# Fitting a helical minibinder to an MpsC domain

How does a binder cover a surface that is both greasy and charged? This site is built mostly from β-strands and their connecting loops, with nonpolar side chains lying among acidic and basic ones. Covering nonpolar groups is generally favorable, but taking water away from a charge is costly unless a new partner replaces it.

The target is the Na+-translocating membrane potential-generating system MpsC domain-containing protein from Spirochaetota, possibly just one domain of it. The binder has 63 residues and meets the site with two helices.

Target sequence: MKSDAAQLMRVAEEVLKYFYIRGSRSVKVSYDFGEERSFCAVSAKDILLEAKDEAYLRHVFDGPVQPEIANYYGTLVGRRRDELEMELVGTMAELEDLQNEEGLGVVLVLSRREMEYRSAHKK

Starting binder: QREYRPILAKALREAFEELKRELEEAGGEGSEEIERIEEQFFADLQAILAFMRKLADSKEEEQ

Predicted structure:
Amino acid sequence: MKSDAAQLMRVAEEVLKYFYIRGSRSVKVSYDFGEERSFCAVSAKDILLEAKDEAYLRHVFDGPVQPEIANYYGTLVGRRRDELEMELVGTMAELEDLQNEEGLGVVLVLSRREMEYRSAHKK
Amino acid sequence: QREYRPILAKALREAFEELKRELEEAGGEGSEEIERIEEQFFADLQAILAFMRKLADSKEEEQ
Repeated sequence: MKSDAAQLMRVAEEVLKYFYIRGSRSVKVSYDFGEERSFCAVSAKDILLEAKDEAYLRHVFDGPVQPEIANYYGTLVGRRRDELEMELVGTMAELEDLQNEEGLGVVLVLSRREMEYRSAHKK
Repeated sequence: QREYRPILAKALREAFEELKRELEEAGGEGSEEIERIEEQFFADLQAILAFMRKLADSKEEEQ
């Protein structure tokens, strides 16, 4: 049975891959799992995102969680695979904060409401 | 929208500024001092996440 924690960890894994593609070789992930909402932080001190990439992450995760996003992305003809995976995981978590500063690197904090999974993913 | 978001942003910014200040003060110190500074940052980050979780759990349960 899939757990709500496993879903948040999958989101964090995709962010980790994204930072790796952007040049990071030292990505850290921290989690704090709650009964109502769980949080994670993905941090890469060895990179700085370009403004367009920061804006992309804010776009992907800062929107409302929408269960029918898969329908929208059913028009996937011509889309890049890595963009598709980020957009899919972006529907599974919410952006809480993004820090991106030269010399300090990048930290993305995400959260996920646990109650949204109960109808489809019994614990 | 969520009341904890400004608190989270402020706390995370403060942790970043503390990390920056300590790394600058360490200058050319050995790797052990740098590791201690970075370990403190991640401990602060973990504490921030735990605080946000507790705040969110309290408000979500009431609604």

Every structure and outcome here is a model's prediction, and none is a laboratory measurement. Each variant is made from, and compared with, the best design so far, called the parent sequence. Edits are always to the binder.

## F16Y

What happens when Phe16, in the first helix, gains a hydroxyl group?

Result: The variant is predicted to bind much better, and it becomes the parent sequence. Phe16 lies against the target's Gln99, Leu104 and Val107. Tyr16 stays beside Gln99, but now rests on Asp97 and hydrogen bonds to it. Tyrosine probably suits this border between nonpolar and acidic surface because it offers both a ring and a hydrogen bond donor. The gain comes even though the binder's Arg5 loses a hydrogen bond to the backbone of the target's Leu95.

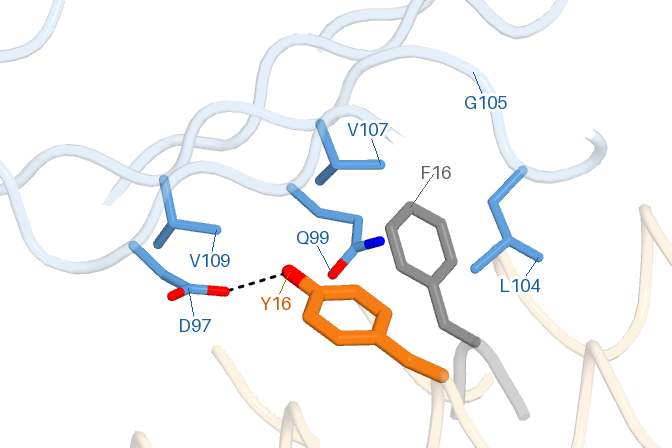
F16Y with the target's Asp97, Gln99, Leu104 and Val107, showing the old side chain in gray, the new one in orange and target residues in blue. The close-ups each come from a single predicted structure, whose polar contacts are dashed; some don't hold up in repeat predictions, and the text doesn't count them.

## L49Y

How does tyrosine fare in place of Leu49, in the second helix?

Result: The modelled interaction gets much weaker, so Leu49 stays. Leucine nestles among the target's Ser30, Phe39, Cys40 and Ala41, whereas the model cannot place the tyrosine variant with confidence. A long, rigid ring may simply not fit there.

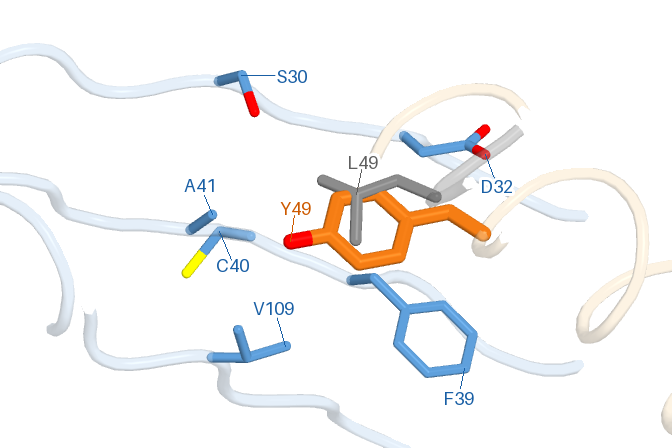
L49Y with the target's Ser30, Phe39, Cys40 and Ala41.

## R53Q

What if Arg53, one turn further along, becomes a neutral glutamine?

Result: By the model, this variant is far less likely to bind, and it is dropped. Arg53 lies along the target's Asp32, Phe33 and Gly34 and forms a salt bridge with Asp32. Glutamine still touches Asp32 and Gly34, and trades Phe33 for Phe39, but it cannot form the bridge. That missing pairing is the likely cost.

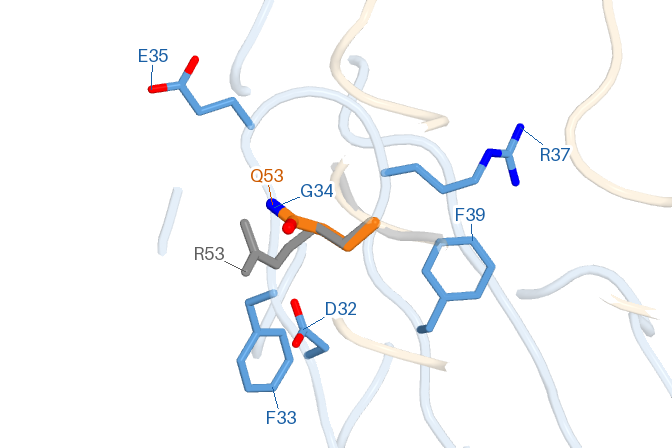
R53Q with the target's Asp32, Phe33, Gly34 and Phe39.

## R5L

What does leucine do in place of Arg5, early in the first helix?

Result: Predicted binding is much worse, and the parent sequence stands. Arg5 forms salt bridges with the target's Glu94 and Glu96. Leucine has nothing to offer these carboxylates, and no reliable docking emerges, which suggests that the bridges help hold the binder in place.

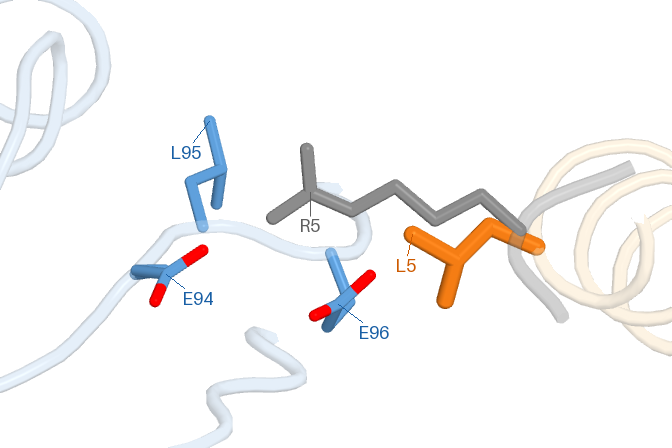
R5L, laid onto the earlier design's pose, with the target's Glu94, Leu95 and Glu96.

## A56Q

What follows when Ala56, late in the second helix, grows into glutamine?

Result: This variant is predicted to bind better, and A56Q joins the parent sequence. Alanine touches the target's Phe39, while glutamine lies against Arg37. A longer polar side chain plausibly suits this charged edge of the site. Other contacts move too: the binder's Phe42 picks up the target's Val29, and its Leu49 leaves Ser30. The benefit may therefore not be purely local.

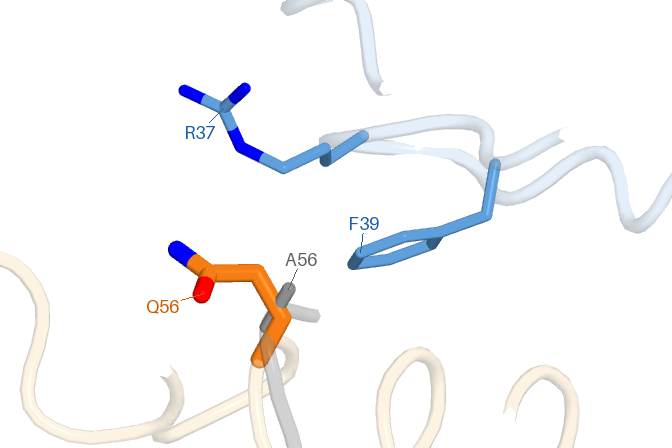
A56Q with the target's Arg37 and Phe39.

## R5Y + M52F

What about an aromatic ring on each helix, replacing Arg5 and Met52?

Result: The pair makes the modelled interaction far weaker and is not kept. In the parent sequence, Arg5 pairs with the target's Glu94 and Glu96, and Met52 touches Phe39. The variant has no dependable bound position. Since R5L alone is already damaging, losing arginine could explain this, and M52F cannot be judged separately.

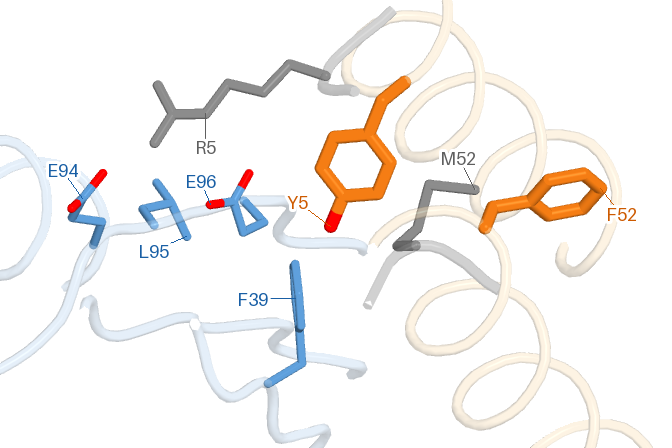
R5Y + M52F, laid onto the earlier design's pose, with the target's Phe39, Glu94 and Glu96.

## F42Q

How does the second helix respond when Phe42 becomes glutamine?

Result: The variant is predicted to bind much worse, so Phe42 remains. The ring spreads across the target's Lys28, Val29, Ser30 and Ser43. Glutamine keeps Lys28 and hydrogen bonds to Ser43, but leaves the rest. Nearby, the binder's Phe41 and Leu45 lose touch with the target's Lys45 and Ala41, respectively. The new hydrogen bond apparently cannot repay the loss of broad coverage.

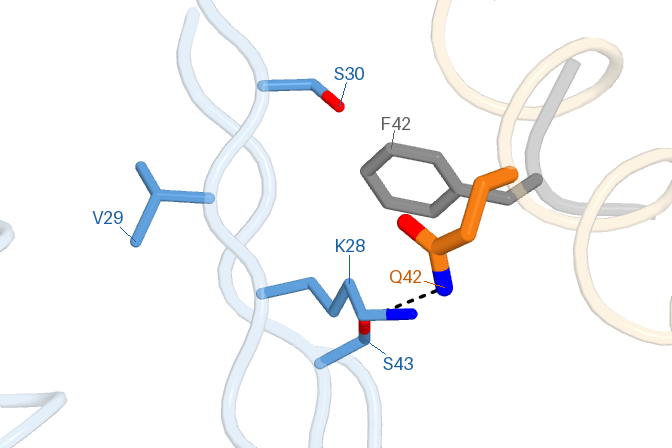
F42Q with the target's Lys28, Val29, Ser30 and Ser43.

## L12I + Q46I

What if Leu12, in the first helix, and Gln46, in the second, both become isoleucine?

Result: The model finds binding far less likely, and neither edit is carried forward. Leu12 sits against the target's Asp97 and Val109, while Gln46 only grazes Ser30. The variant's placement is uncertain. Isoleucine branches close to the backbone, which could disturb the fit at position 12, but either edit may be responsible.

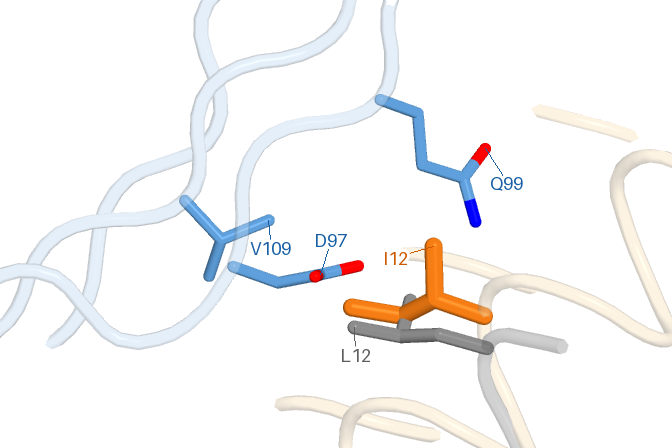
L12I with the target's Asp97, Gln99 and Val109.

## R5W + F41L

What comes of tryptophan at position 5 together with leucine for Phe41, in the second helix?

Result: The modelled interaction weakens greatly, and the parent sequence is unchanged. Tryptophan cannot reproduce Arg5's salt bridges with the target's Glu94 and Glu96, and leucine is smaller than the ring that touches Lys45 and Val107. The model settles on no trustworthy arrangement. This matches the other variants lacking Arg5, so the effect of F41L remains unknown.

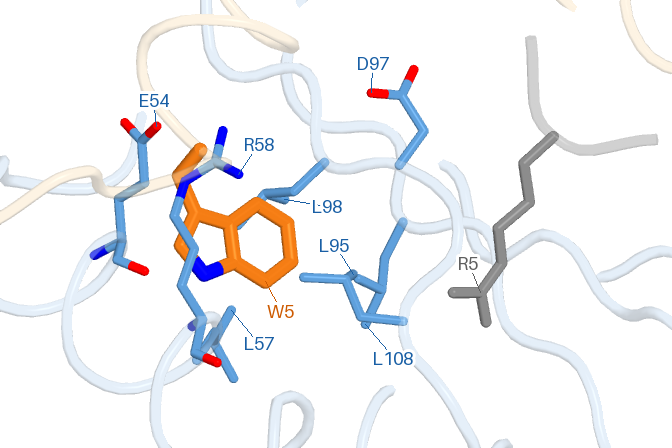
R5W, laid onto the earlier design's pose, with target residues including Leu95, Asp97 and Leu98.

## R2E + D57A

What happens when Arg2, in the N-terminal loop, reverses its charge and Asp57, in the second helix, becomes alanine?

Result: The variant is more likely to bind, by the model, and both edits enter the parent sequence. Arg2 forms a salt bridge with the target's Glu94 but also sits near the like-charged Arg37. Asp57 just brushes the target's Glu36, another like charge. Neither replacement makes a lasting contact.

Relief of repulsion is a plausible reason, though the binder's Arg5 now comes near Arg37 itself. The contacts explain the gain only partly, and neither edit can be credited alone.

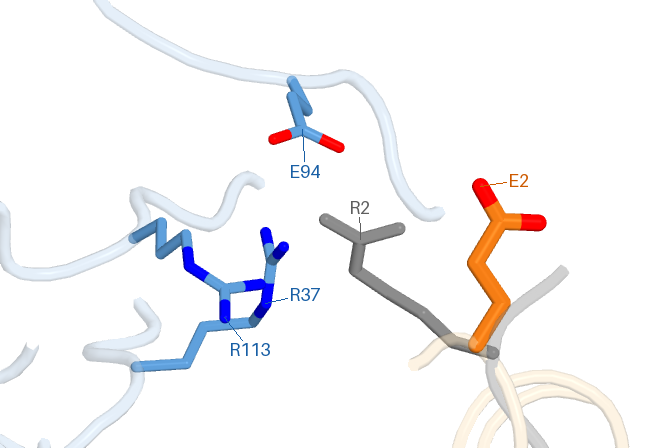
R2E with the target's Arg37, Glu94 and Arg113.

## E60A

What is the effect of trimming Glu60, near the binder's C-terminus, to alanine?

Result: The variant is predicted to bind about as well as before, so Glu60 stays. Glutamate lies near the target's Glu35, and alanine removes that like-charge encounter without adding a stable contact. Water may already screen the repulsion at this end of the helix.

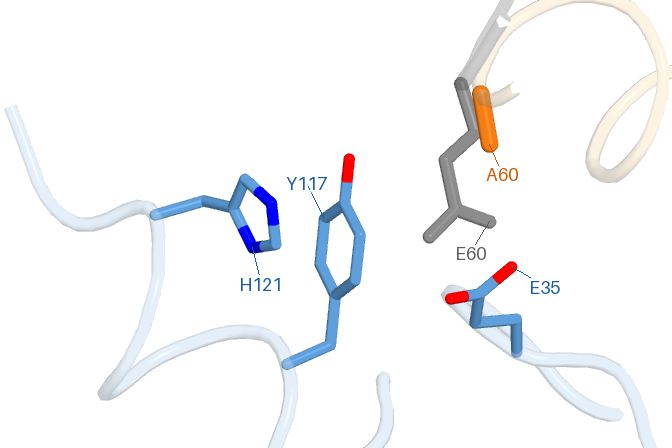
E60A with the target's Glu35, Tyr117 and His121.

## R53K

What if position 53 carries lysine in place of arginine?

Result: Predicted binding becomes much worse, and Arg53 is retained. Lysine still touches the target's Asp32, but loses the salt bridge and the contact with Gly34. The binder also shifts, taking its Tyr16 off the target's Val107 and its Phe42 off Val29. Positive charge alone is evidently insufficient. Both lysine and glutamine lose the bridge, suggesting that it needs arginine's reach and flat guanidinium group.

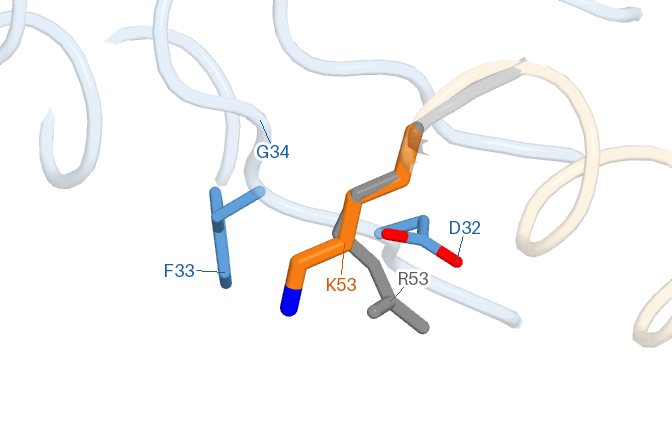
R53K with the target's Asp32, Phe33 and Gly34.

## E60Y

How does a large aromatic side chain fare at position 60?

Result: The modelled interaction is essentially unchanged, and the edit is not adopted. Tyrosine replaces the like-charge approach to the target's Glu35 with a hydrogen bond to Glu36. Since glutamate, alanine and tyrosine all fare alike, this position seems to contribute little.

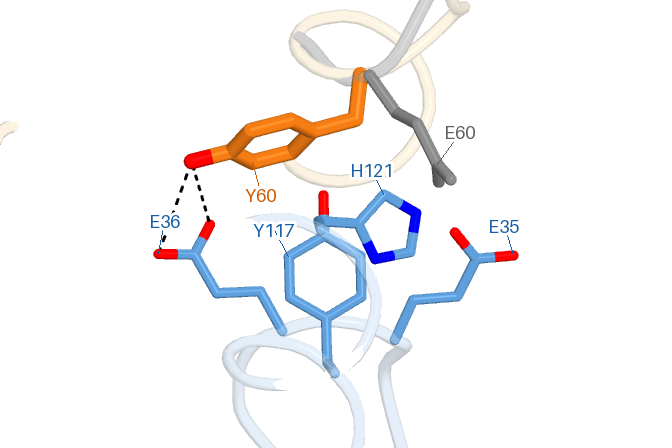
E60Y with the target's Glu35, Glu36, Tyr117 and His121.

## K20R

What does arginine do in place of Lys20, in the first helix?

Result: By the model, the variant is about equally likely to bind, and Lys20 stays. Both side chains form a salt bridge with the target's Glu101 and lie against Leu104. Unlike position 53, this spot appears to accept either long, positive side chain.

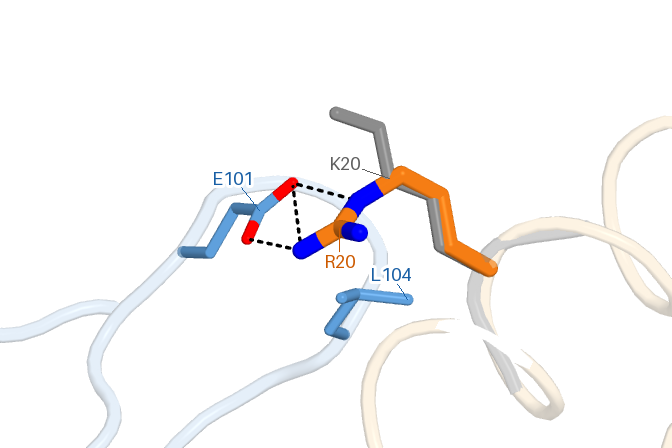
K20R with the target's Glu101 and Leu104.

## F42Q with R2E + D57A present

How does glutamine at position 42 fare in the current parent sequence?

Result: It is again predicted to bind much worse and is set aside. As before, glutamine touches the target's Lys28 and hydrogen bonds to Ser43, giving up the ring's contacts with Val29 and Ser30. The binder's Gln46 gains a hydrogen bond to the backbone of the target's Tyr31, while its Tyr16 no longer rests on Asp97. The same outcome in both backgrounds supports a need for the ring's broad surface.

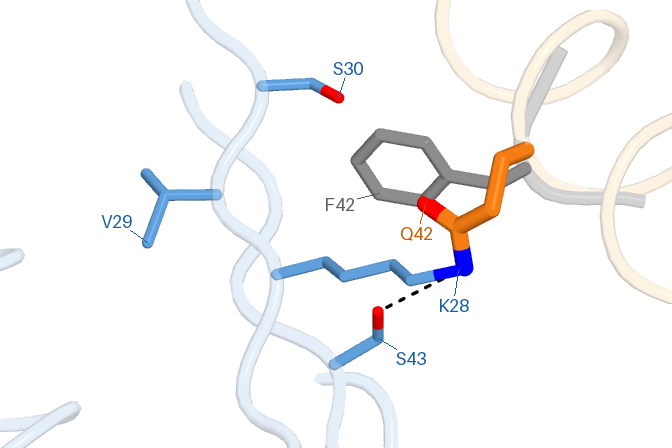
F42Q with the target's Lys28, Val29, Ser30 and Ser43.

## L49F + A50S

What about phenylalanine at position 49, with serine replacing its neighbor Ala50?

Result: The modelled interaction gets far weaker, so both edits are discarded. In the parent sequence, Leu49 meets the target's Asp32, Phe39 and Cys40, and Ala50 makes only glancing contact with Asp32. The variant cannot be docked with confidence. Together with L49Y, this suggests too little room for a ring, although A50S may contribute.

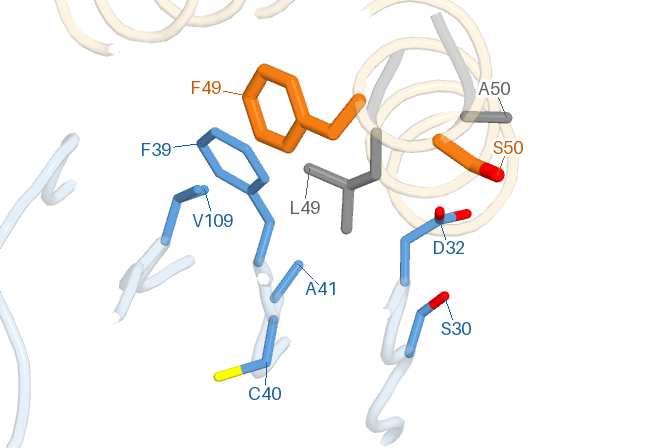
L49F + A50S, laid onto the earlier design's pose, with the target's Asp32, Phe39 and Cys40.

## What does this target want from a binder?

The best design carries R2E + F16Y + A56Q + D57A. It is predicted to bind much better than the starting binder, and the model is confident of its interface.

Final binder: QEEYRPILAKALREAYEELKRELEEAGGEGSEEIERIEEQFFADLQAILAFMRKLQASKEEEQ

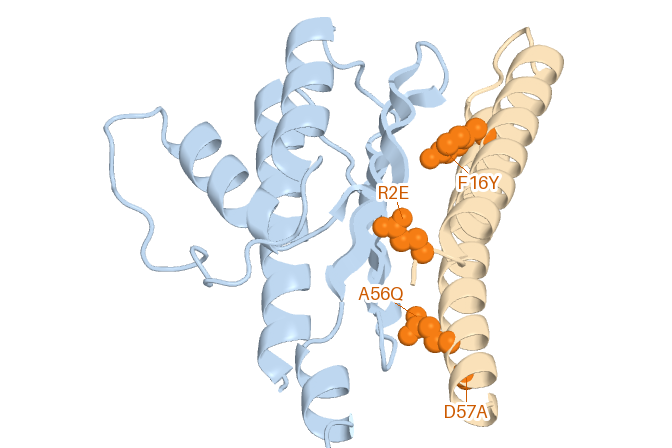
The whole final complex, with the target in pale blue, the binder in pale orange and the side chains that differ from the start as orange spheres.

On the first helix, the predictions favor Tyr16, whose ring covers the target's Gln99 and Val107 while its hydroxyl meets Asp97. They also favor Arg5 opposite Glu94 and Glu96. Position 20 can pair with Glu101 through either lysine or arginine.

On the second helix, they favor the broad ring of Phe42 over the target's Lys28 to Ser30, the compact Leu49 beside Phe39 and Cys40, and specifically arginine at position 53 for Asp32. Glutamine suits position 56, where in the final model it hydrogen bonds to the backbone of the target's Glu35, Glu36 and Arg37. The binder's Tyr4, Leu8, Leu12, Leu19, Phe41 and Met52 fill out the interface, though none is tested alone.

At the edges, the predictions favor R2E + D57A as a pair and are indifferent among the residues tried at position 60. They argue against replacing Arg5 or Arg53, putting a ring at position 49, or trading the coverage of Phe42 for a hydrogen bond.